# Fitting an antibody to an acidic patch of helix and loop

How does an antibody take hold of a surface crowded with carboxylates? These groups are comfortable in water, and burying them is costly unless something replaces that water. Our site mixes them with a few hydrophobic side chains, across two helical stretches and a connecting loop. It belongs to a lysozyme inhibitor LprI N-terminal domain-containing protein from Methyloceanibacter methanicus.

Here is the target: MLIVAWLLSLSVLSANADPEDGPDRLEAANKVIKKKSEELRTRCLENPDIYLPSDAPDYLQGELYERFCWCYGVNSARMGMAELIRKGADGVKSVRTADRYAHAKCYQQAVELGKQQ

And here is our starting antibody Fv: VH: DVQLQESGPSLVKPSQTLSLTCSVTGDSVSSKSWSWIRKFPGNRLEYMGYVYASGYVLYNPSLKSRISITRDTSKNQYYLDLNSVTTEDTATYYCANGNLDYWGQGTLVTVSA VL: DIVLTQSPATLSVTPGNSVSLSCRASQSVRSRLHWYQQKSHESPRLLIKFASKLASGIPSRFSGSGSGTDFTLSINSVETEDFGMYFCQQVLTGIWTFGGGTKLEIK

Computed backbone of the complex, before any changes:
């Protein structure tokens, strides 16, 4: 049962990739993640009215806000891609959940970092 | 304390590029965020752009096709380039830190034939 | 774009009296609004951060209040060095925008 389930998971992952294309597909996925991370970071930096919770502390600005947006962009892109690889096209809801999680995690980290300053 | 000083031409002809330098002392250009602001005749202020410590620049959308903000860490300077100027770009140009609590003295740039 | 409307455009006051300057935003900027003073031939000077926080070195006769869309800068007992231009600035979103300014002049 466990070995079959594990092999089925590997089989599902490899079913979307030619074995000869394995390294090329990983490199392509990493390029997509990098591009998506930059898009999300840019959107975050340009739209603090959307990305800052209404009760955000005043110190969450400038360099600290930039760190928050970098954290958010990277984490949301990586987690979202992982969900799409795992679930395929049915992963859209999971991508939104991953995005909300990345936002909350990175926000909490930025708030805590600001308290130490 | 941070000190900022603008330098560059006081007169630029239409269609040319306006190039200004901000020299920073008292802090590192690469470790903080910095701004360019201008004041038009009639006392209207316009935020032109904001460079983050990472080098990412947030530009005023009204200027985005014409503006560039860059830095030189070794000289501890940052720069404004505004392309294709017209007489409507006549203003006093200020450099400032990201929080706008330290400003340069301002430099008047006149765009005239 | 967030538009900041300052009123009045000009305010004449006798030194010693108190005044209030208004800044209204076209949409909520929460408390992310700053106030600046600019005297003739000088650079702008930060007075108030985040609607109500006095900037370093600013006299206590200056104060700020408001949130959302309506903000007020108050000067208690205006002094002769207070005459000049006053600007509000939203620092919430987009490229940050300035109000059109209020000129404070001697009556």
């Amino acid at each position: 049962m466990l070995i079959v389930a594990w092999l089925l998971s590997l089989s599902v992952l490899s079913a979307n990739a030619d074995p000869e294309d394995g390294p090329d597909r990983l490199e392509a996925a990493n390029k997509v993640i990098k591009k998506k991370s930059e898009e999300l970071r840019t959107r975050c930096l340009e739209n603090p009215d959307i990305y800052l919770p209404s009760d955000a502390p005043d110190y969450l600005q400038g360099e600290l806000y930039e760190r928050f947006c970098w954290c958010y962009g990277v984490n949301s892109a990586r987690m979202g891609m992982a969900e799409l690889i795992r679930k395929g096209a049915d992963g859209v809801k999971s991508v939104r959940t991953a995005d909300r999680y990345a936002h909350a995690k990175c926000y909490q980290q930025a708030v805590e970092l600001g308290k130490q300053q | 304390d941070v000190q900022l000083q603008e330098s560059g031409p006081s007169l630029v002809k239409p269609s040319q590029t306006l190039s200004l330098t901000c020299s920073v002392t008292g802090d590192s250009v690469s470790s903080k965020s910095w701004s360019w602001i201008r004041k038009f005749p009639g006392n209207r202020l316009e935020y032109m752009g904001y460079v983050y410590a990472s080098g990412y620049v947030l530009y005023n959308p009204s200027l985005k096709s014409r503006i560039s903000i860059t830095r030189d860490t070794s000289k501890n300077q940052y720069y404004l380039d505004l392309n294709s100027v017209t007489t409507e770009d006549t203003a006093t140009y200020y450099c400032a830190n990201g929080n706008l609590d330290y400003w340069g003295q301002g430099t008047l740039v006149t765009v005239s034939a | 774009d967030i538009v900041l409307t300052q009123s009045p455009a000009t305010l004449s006051v006798t030194p010693g009296n108190s005044v209030s300057l208004s800044c209204r935003a076209s949409q909520s900027v929460r408390s992310r609004l700053h106030w600046y003073q600019q005297k003739s031939h000088e650079s702008p000077r930060l007075l108030i951060k985040f609607a109500s926080k006095l900037a370093s070195g600013i006299p206590s006769r200056f104060s700020g209040s408001g949130s959302g869309t309506d903000f007020t800068l108050s000067i208690n007992s205006v002094e002769t060095e207070d005459f000049g231009m006053y600007f509000c600035q939203q620092v919430l979103t987009g490229i940050w925008t300035f109000g059109g300014g209020t000129k404070l002049e001697i009556k």

Numbering is sequential along each chain. Antibody residues are labelled heavy-chain or light-chain; all others are the target's. The structures are computer predictions, and every outcome is calculated from their interfaces rather than measured.

At the outset, heavy-chain CDR-H1 and CDR-H2 face the helical residues Thr42, Leu45, Glu46, Glu63 and Glu66. The light chain covers Asp49 and the loop from Leu52 to Gln61. Each mutant is built on the best design so far and compared with it.

## 1. Light-chain R30K/G94A

Light-chain R30K/G94A leaves predicted binding about the same. In CDR-L1, light-chain Arg30 hydrogen-bonds to the backbone of Asp49, Leu52 and Pro53, whereas lysine simply rests against Ser54. In CDR-L3, light-chain Ala94 adds packing against Glu46 and Pro48, while light-chain Thr93 loses its hydrogen bond to Asp49. Heavy-chain Lys32 also meets Glu63. Gains and losses may cancel, and we keep the starting design.

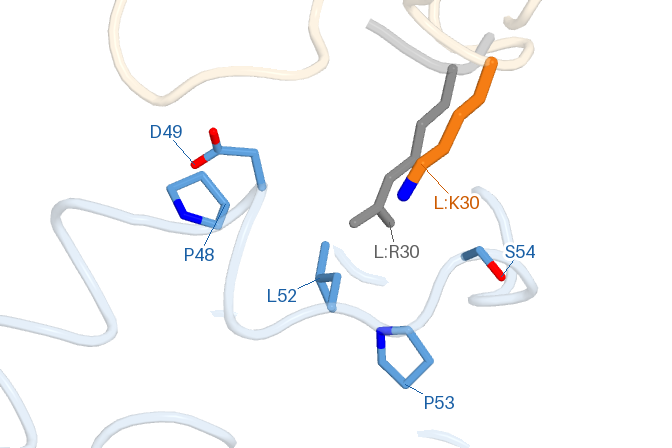
Light-chain R30K, with the old side chain gray, the new one orange, and target residues including Asp49, Leu52, Pro53 and Ser54 blue. In every panel, a dashed line is a polar contact in that particular model; some don't hold up in repeat predictions, and the text doesn't count them.

## 2. Heavy-chain Y50D/Y52K with light-chain R30I

With heavy-chain Y50D/Y52K and light-chain R30I, the antibody is predicted to bind far more weakly. It cannot be placed reliably, so we know only what is removed: the heavy-chain Tyr52 ring against Leu45 and Glu66, a glancing contact from heavy-chain Tyr50 to Gly62, and the arginine's backbone bonds. We cannot single out one substitution, and none is kept.

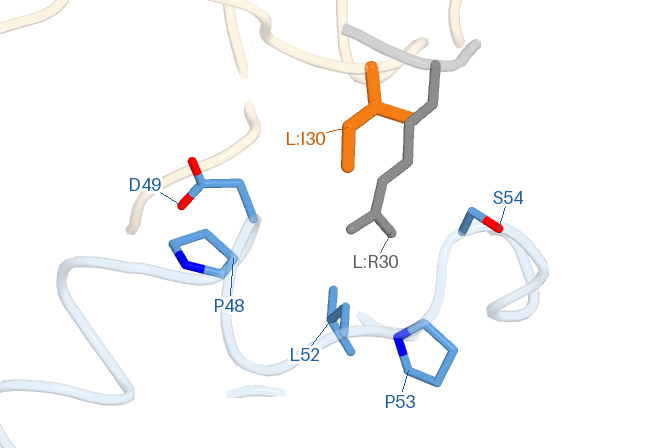
Light-chain R30I beside target Asp49, Leu52 and Pro53.

## 3. Heavy-chain S54R

Heavy-chain S54R is computed to be favorable. The CDR-H2 serine hydrogen-bonds to Glu66; arginine makes a backbone hydrogen bond there and lies against both Glu66 and Trp70. Nearby, heavy-chain Lys32 gains contact with Glu63, and heavy-chain Tyr52 bonds to the Leu45 backbone. The added contact apparently outweighs bringing a positive charge close to Arg67. This becomes the best design so far.

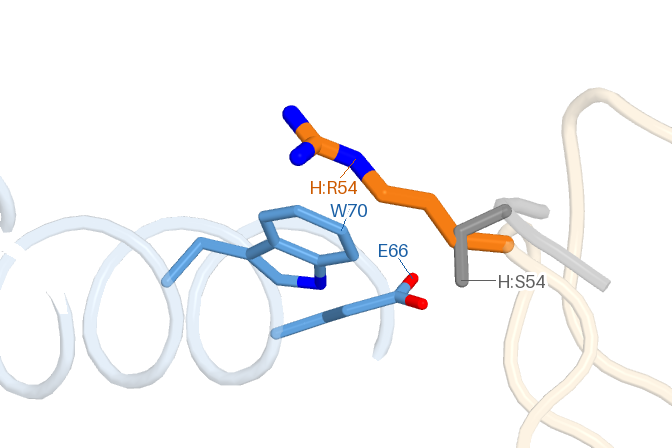
Heavy-chain S54R with target Glu66 and Trp70.

## 4. Heavy-chain Y52F/A53V

The heavy-chain Y52F/A53V mutant is predicted to bind more tightly. Phenylalanine gives up the hydrogen bond to Leu45 but keeps a ring against Leu45 and Glu66. Valine preserves alanine's backbone bond to Glu66 and adds packing against Glu63, which heavy-chain Lys32 now leaves. Light-chain Arg32 also regains a bond to the Leu60 backbone. A snugger nonpolar fit may be the reason, though we cannot divide the credit. We carry both substitutions forward.

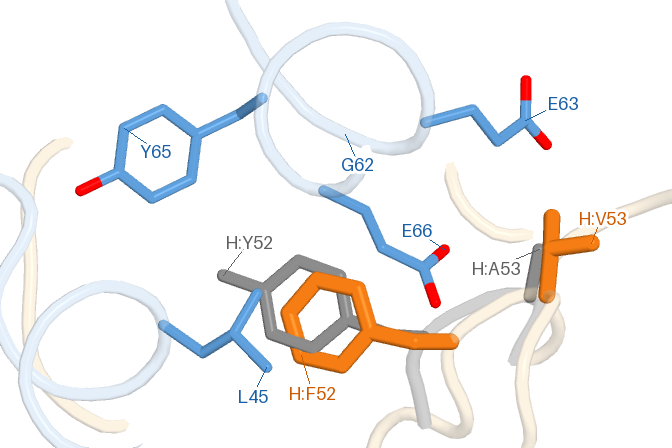
Heavy-chain Y52F/A53V among target Leu45, Glu63 and Glu66.

## 5. Heavy-chain V53R

Heavy-chain V53R is computed to be strongly unfavorable. The backbone bond to Glu66 survives, but valine's packing against Glu63 disappears, and arginine forms no salt bridge with either glutamate. An acidic neighborhood is probably little help to a positive side chain that finds no partner in it. Valine stays.

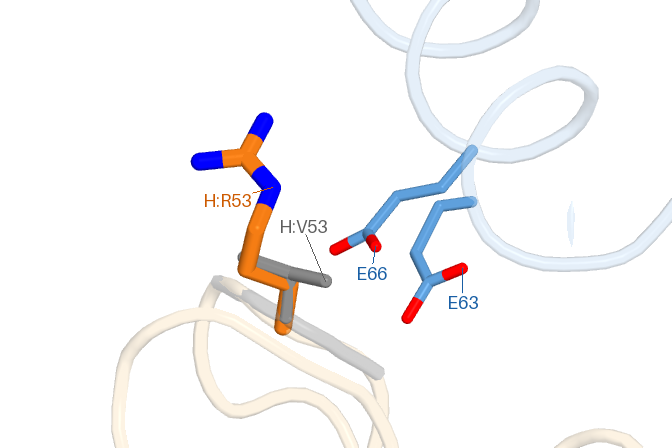
Heavy-chain V53R near target Glu63 and Glu66.

## 6. Heavy-chain Y50E

Heavy-chain Y50E is predicted to bind much more weakly. The tyrosine only grazes Gly62 and Glu63, and glutamate makes no lasting contact. Elsewhere, heavy-chain Tyr56 loses packing against Glu46, light-chain Thr93 loses its bond to Asp49, and heavy-chain Arg54 sits near Arg67. Perhaps the ring supports the surrounding loops, or the extra negative charge is unwelcome. We retain tyrosine.

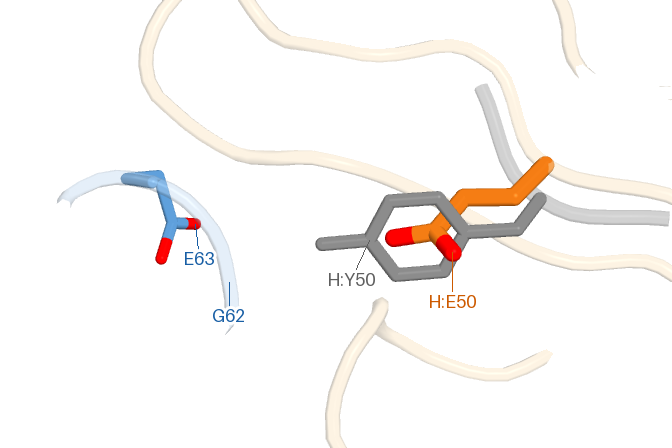
Heavy-chain Y50E with target Gly62 and Glu63.

## 7. Light-chain R30D

For light-chain R30D, the computed effect is very unfavorable, and no dependable binding arrangement emerges. Arginine can donate hydrogen bonds to the backbone carbonyls of Asp49, Leu52 and Pro53. Aspartate cannot, and it would put negative charge near Asp49. Either could explain the loss, and we keep arginine.

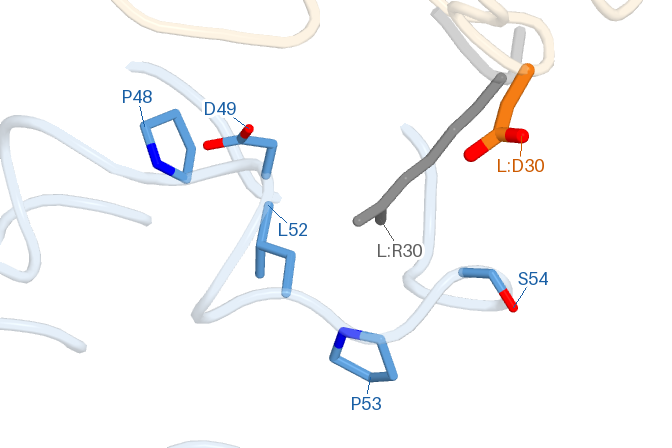
Light-chain R30D alongside target Asp49, Leu52 and Pro53.

## 8. Light-chain R32V

Light-chain R32V is predicted to bind far more weakly. This CDR-L1 arginine hydrogen-bonds to the backbone of Pro57 and Leu60, farther along the target loop. With valine, the antibody's placement becomes uncertain. A short nonpolar side chain has neither the reach nor the donors for those bonds, which likely accounts for the result. The substitution is dropped.

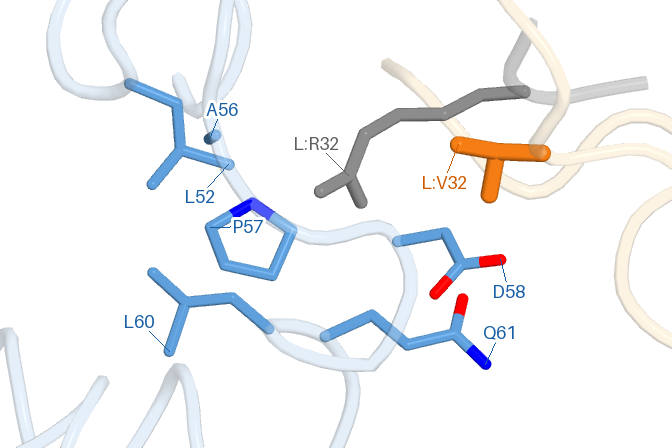
Light-chain R32V with target Pro57, Asp58, Leu60 and Gln61.

## 9. Heavy-chain S33E

Heavy-chain S33E, in CDR-H1, is computed to be favorable. Serine hydrogen-bonds to Glu63; glutamate lies along Gly62 and Glu63 and bonds to the Glu63 backbone. From charge alone you might expect repulsion. But a carboxylate can accept a hydrogen bond from a backbone amide, and such amides are often free near the start of a helix. That may be what happens here. We have a new best design so far.

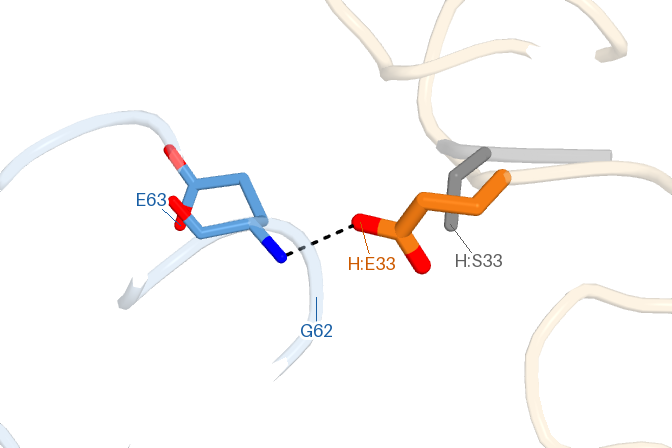
Heavy-chain S33E beside target Gly62 and Glu63.

## 10. Heavy-chain E33S/R54S with light-chain R30W

Combining heavy-chain E33S/R54S with light-chain R30W gives a mutant predicted to bind much more weakly. The serines hydrogen-bond to Glu63 and Glu66 again, but pack less extensively. Tryptophan spreads over Asp49, Leu52, Pro53 and Ser54 without arginine's backbone bonds. Because earlier gains are undone at the same time, we cannot judge tryptophan alone. We keep none of this.

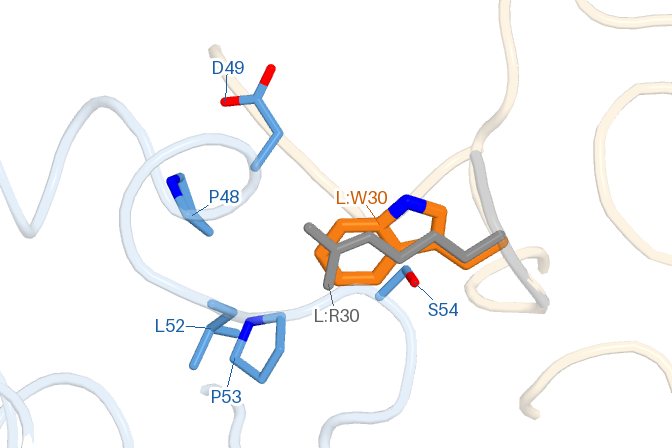
Light-chain R30W with target Asp49, Leu52, Pro53 and Ser54.

## 11. Heavy-chain V53H/R54D with light-chain L92W

Heavy-chain V53H/R54D plus light-chain L92W is computed to be highly unfavorable, with no trustworthy structure of the complex. Aspartate would face Glu66 with a like charge and offer Trp70 less surface. Histidine and tryptophan would add bulk where valine meets Glu63 and leucine meets Asp49. Any of these might matter, and the best design so far stands.

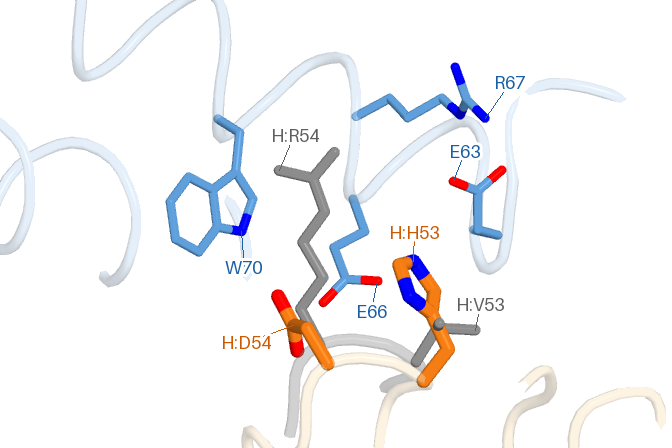
Heavy-chain V53H/R54D laid onto the earlier design's pose, with target Glu63, Glu66, Arg67 and Trp70.

## 12. Light-chain F50R

With light-chain F50R, the antibody is predicted to bind far more weakly. The CDR-L2 phenylalanine rests against Asp58, while the mutant has no well-defined position on the target. Asp58 already forms a salt bridge with light-chain Lys53, so another positive charge may add little while sacrificing the ring's flat surface. Phenylalanine remains.

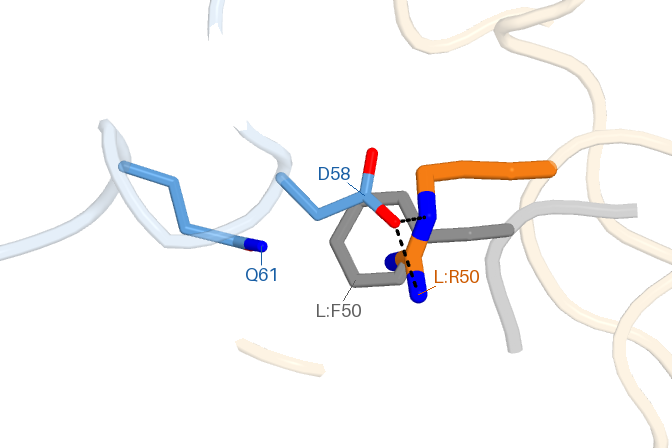
Light-chain F50R near target Asp58 and Gln61.

## 13. Light-chain R30Y/R32S/G94D

Light-chain R30Y/R32S/G94D is computed to be strongly unfavorable, and the complex is too uncertain to read new contacts from. Both arginines that hold the target backbone are gone, and aspartate adds negative charge where glycine skims Glu46. This agrees with the single substitutions of those arginines, though it isolates nothing. We set it aside.

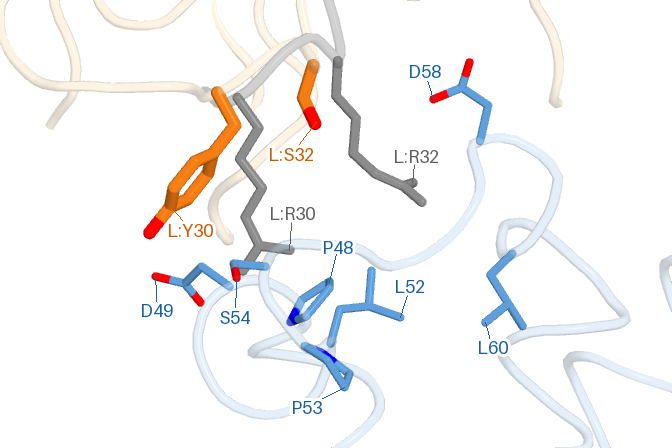
Light-chain R30Y/R32S laid onto the earlier design's pose, with target Asp49, Leu52, Pro53, Asp58 and Leu60.

## 14. Heavy-chain D101E with light-chain T93V

Heavy-chain D101E with light-chain T93V is computed to be roughly neutral. Neither acid at this CDR-H3 position keeps contact with the target. Valine still touches Asp49, but loses threonine's hydrogen bond to it and the packing against Pro48. That suggests these contacts are dispensable. The best design so far is unchanged.

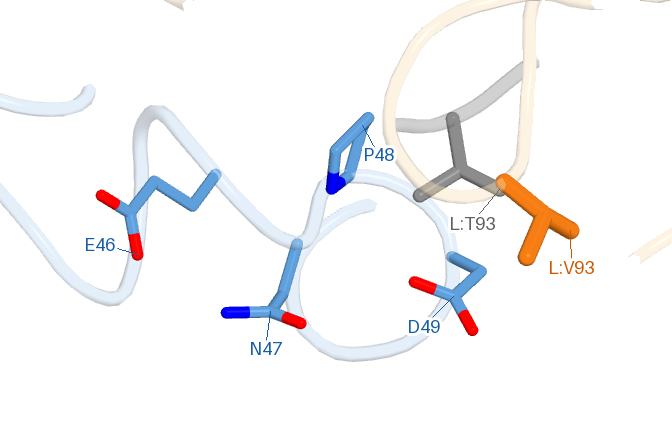
Light-chain T93V beside target Pro48 and Asp49.

## 15. Light-chain V91N/T93V/G94T

The light-chain V91N/T93V/G94T mutant is predicted to bind more tightly. Light-chain Asn91 hydrogen-bonds to Gln61, where valine had no consistent contact, and heavy-chain Asn99 now bonds to Gln61 too. Unlike glycine, light-chain Thr94 bonds to the Glu46 backbone and sits against Pro48. Light-chain Val93 again keeps only its packing against Asp49. Since that substitution was part of a neutral mutant, the new polar contacts are the likelier source of the gain. All three go forward.

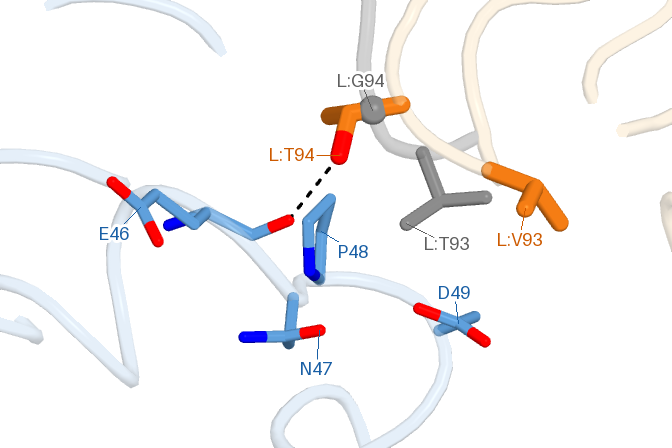
Light-chain T93V/G94T with target Glu46, Asn47, Pro48 and Asp49.

## 16. Heavy-chain R54T

Heavy-chain R54T is predicted to bind much more weakly. Threonine keeps the backbone bond to Glu66, still touches Glu66 and Trp70, and even adds a hydrogen bond, so its own contacts do not explain the loss. One clue is that heavy-chain Glu33 now lies close to the like-charged Glu66. Arginine may help balance this cluster of acids, and we keep it.

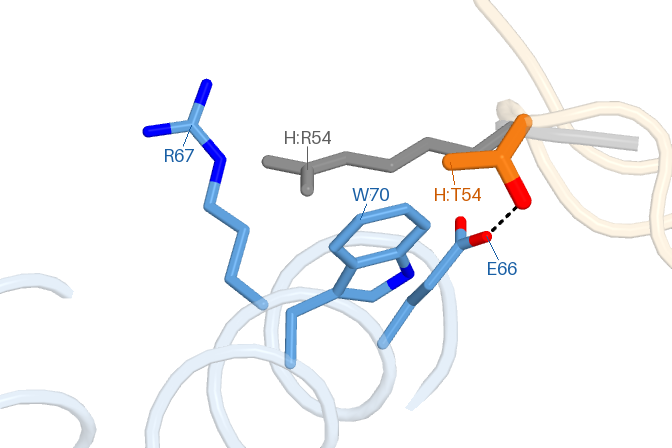
Heavy-chain R54T near target Glu66, Arg67 and Trp70.

## What this target wants from a binder

The best design overall is mutant 15, predicted to bind far more tightly than the start. It carries heavy-chain S33E/Y52F/A53V/S54R and light-chain V91N/T93V/G94T.

Here is its sequence: VH: DVQLQESGPSLVKPSQTLSLTCSVTGDSVSSKEWSWIRKFPGNRLEYMGYVFVRGYVLYNPSLKSRISITRDTSKNQYYLDLNSVTTEDTATYYCANGNLDYWGQGTLVTVSA VL: DIVLTQSPATLSVTPGNSVSLSCRASQSVRSRLHWYQQKSHESPRLLIKFASKLASGIPSRFSGSGSGTDFTLSINSVETEDFGMYFCQQNLVTIWTFGGGTKLEIK

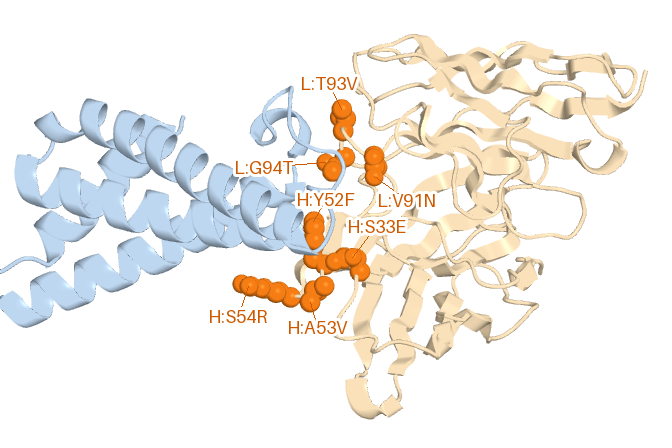
The whole final complex, with the target pale blue, the antibody pale orange, and side chains that differ from the start as orange spheres.

Along the target loop, the predictions favor long hydrogen-bond donors aimed at the backbone: light-chain Arg30 and Arg32. Lysine is tolerated in place of the former, at least alongside light-chain G94A. Asp58 is served by the ring of light-chain Phe50 and the charge of light-chain Lys53. Small polar residues, light-chain Asn91 and Thr94, are favored together, reaching Gln61 and the Glu46 backbone.

On the helices, the predictions favor an aromatic ring at heavy-chain position 52 against Leu45, a compact nonpolar residue at 53, and arginine at 54 across Glu66 and Trp70. They also favor heavy-chain Glu33, which reaches the Glu63 backbone, and retaining heavy-chain Tyr50 despite its slight contact.

They argue against short or nonpolar replacements for the light-chain arginines, and against acids at light-chain position 30 or heavy-chain position 50. They equally discourage adding arginine merely because a carboxylate is near, as at heavy-chain position 53 or light-chain position 50. On this acidic surface, a charge of either sign appears to help only where the side chain fits and finds a partner.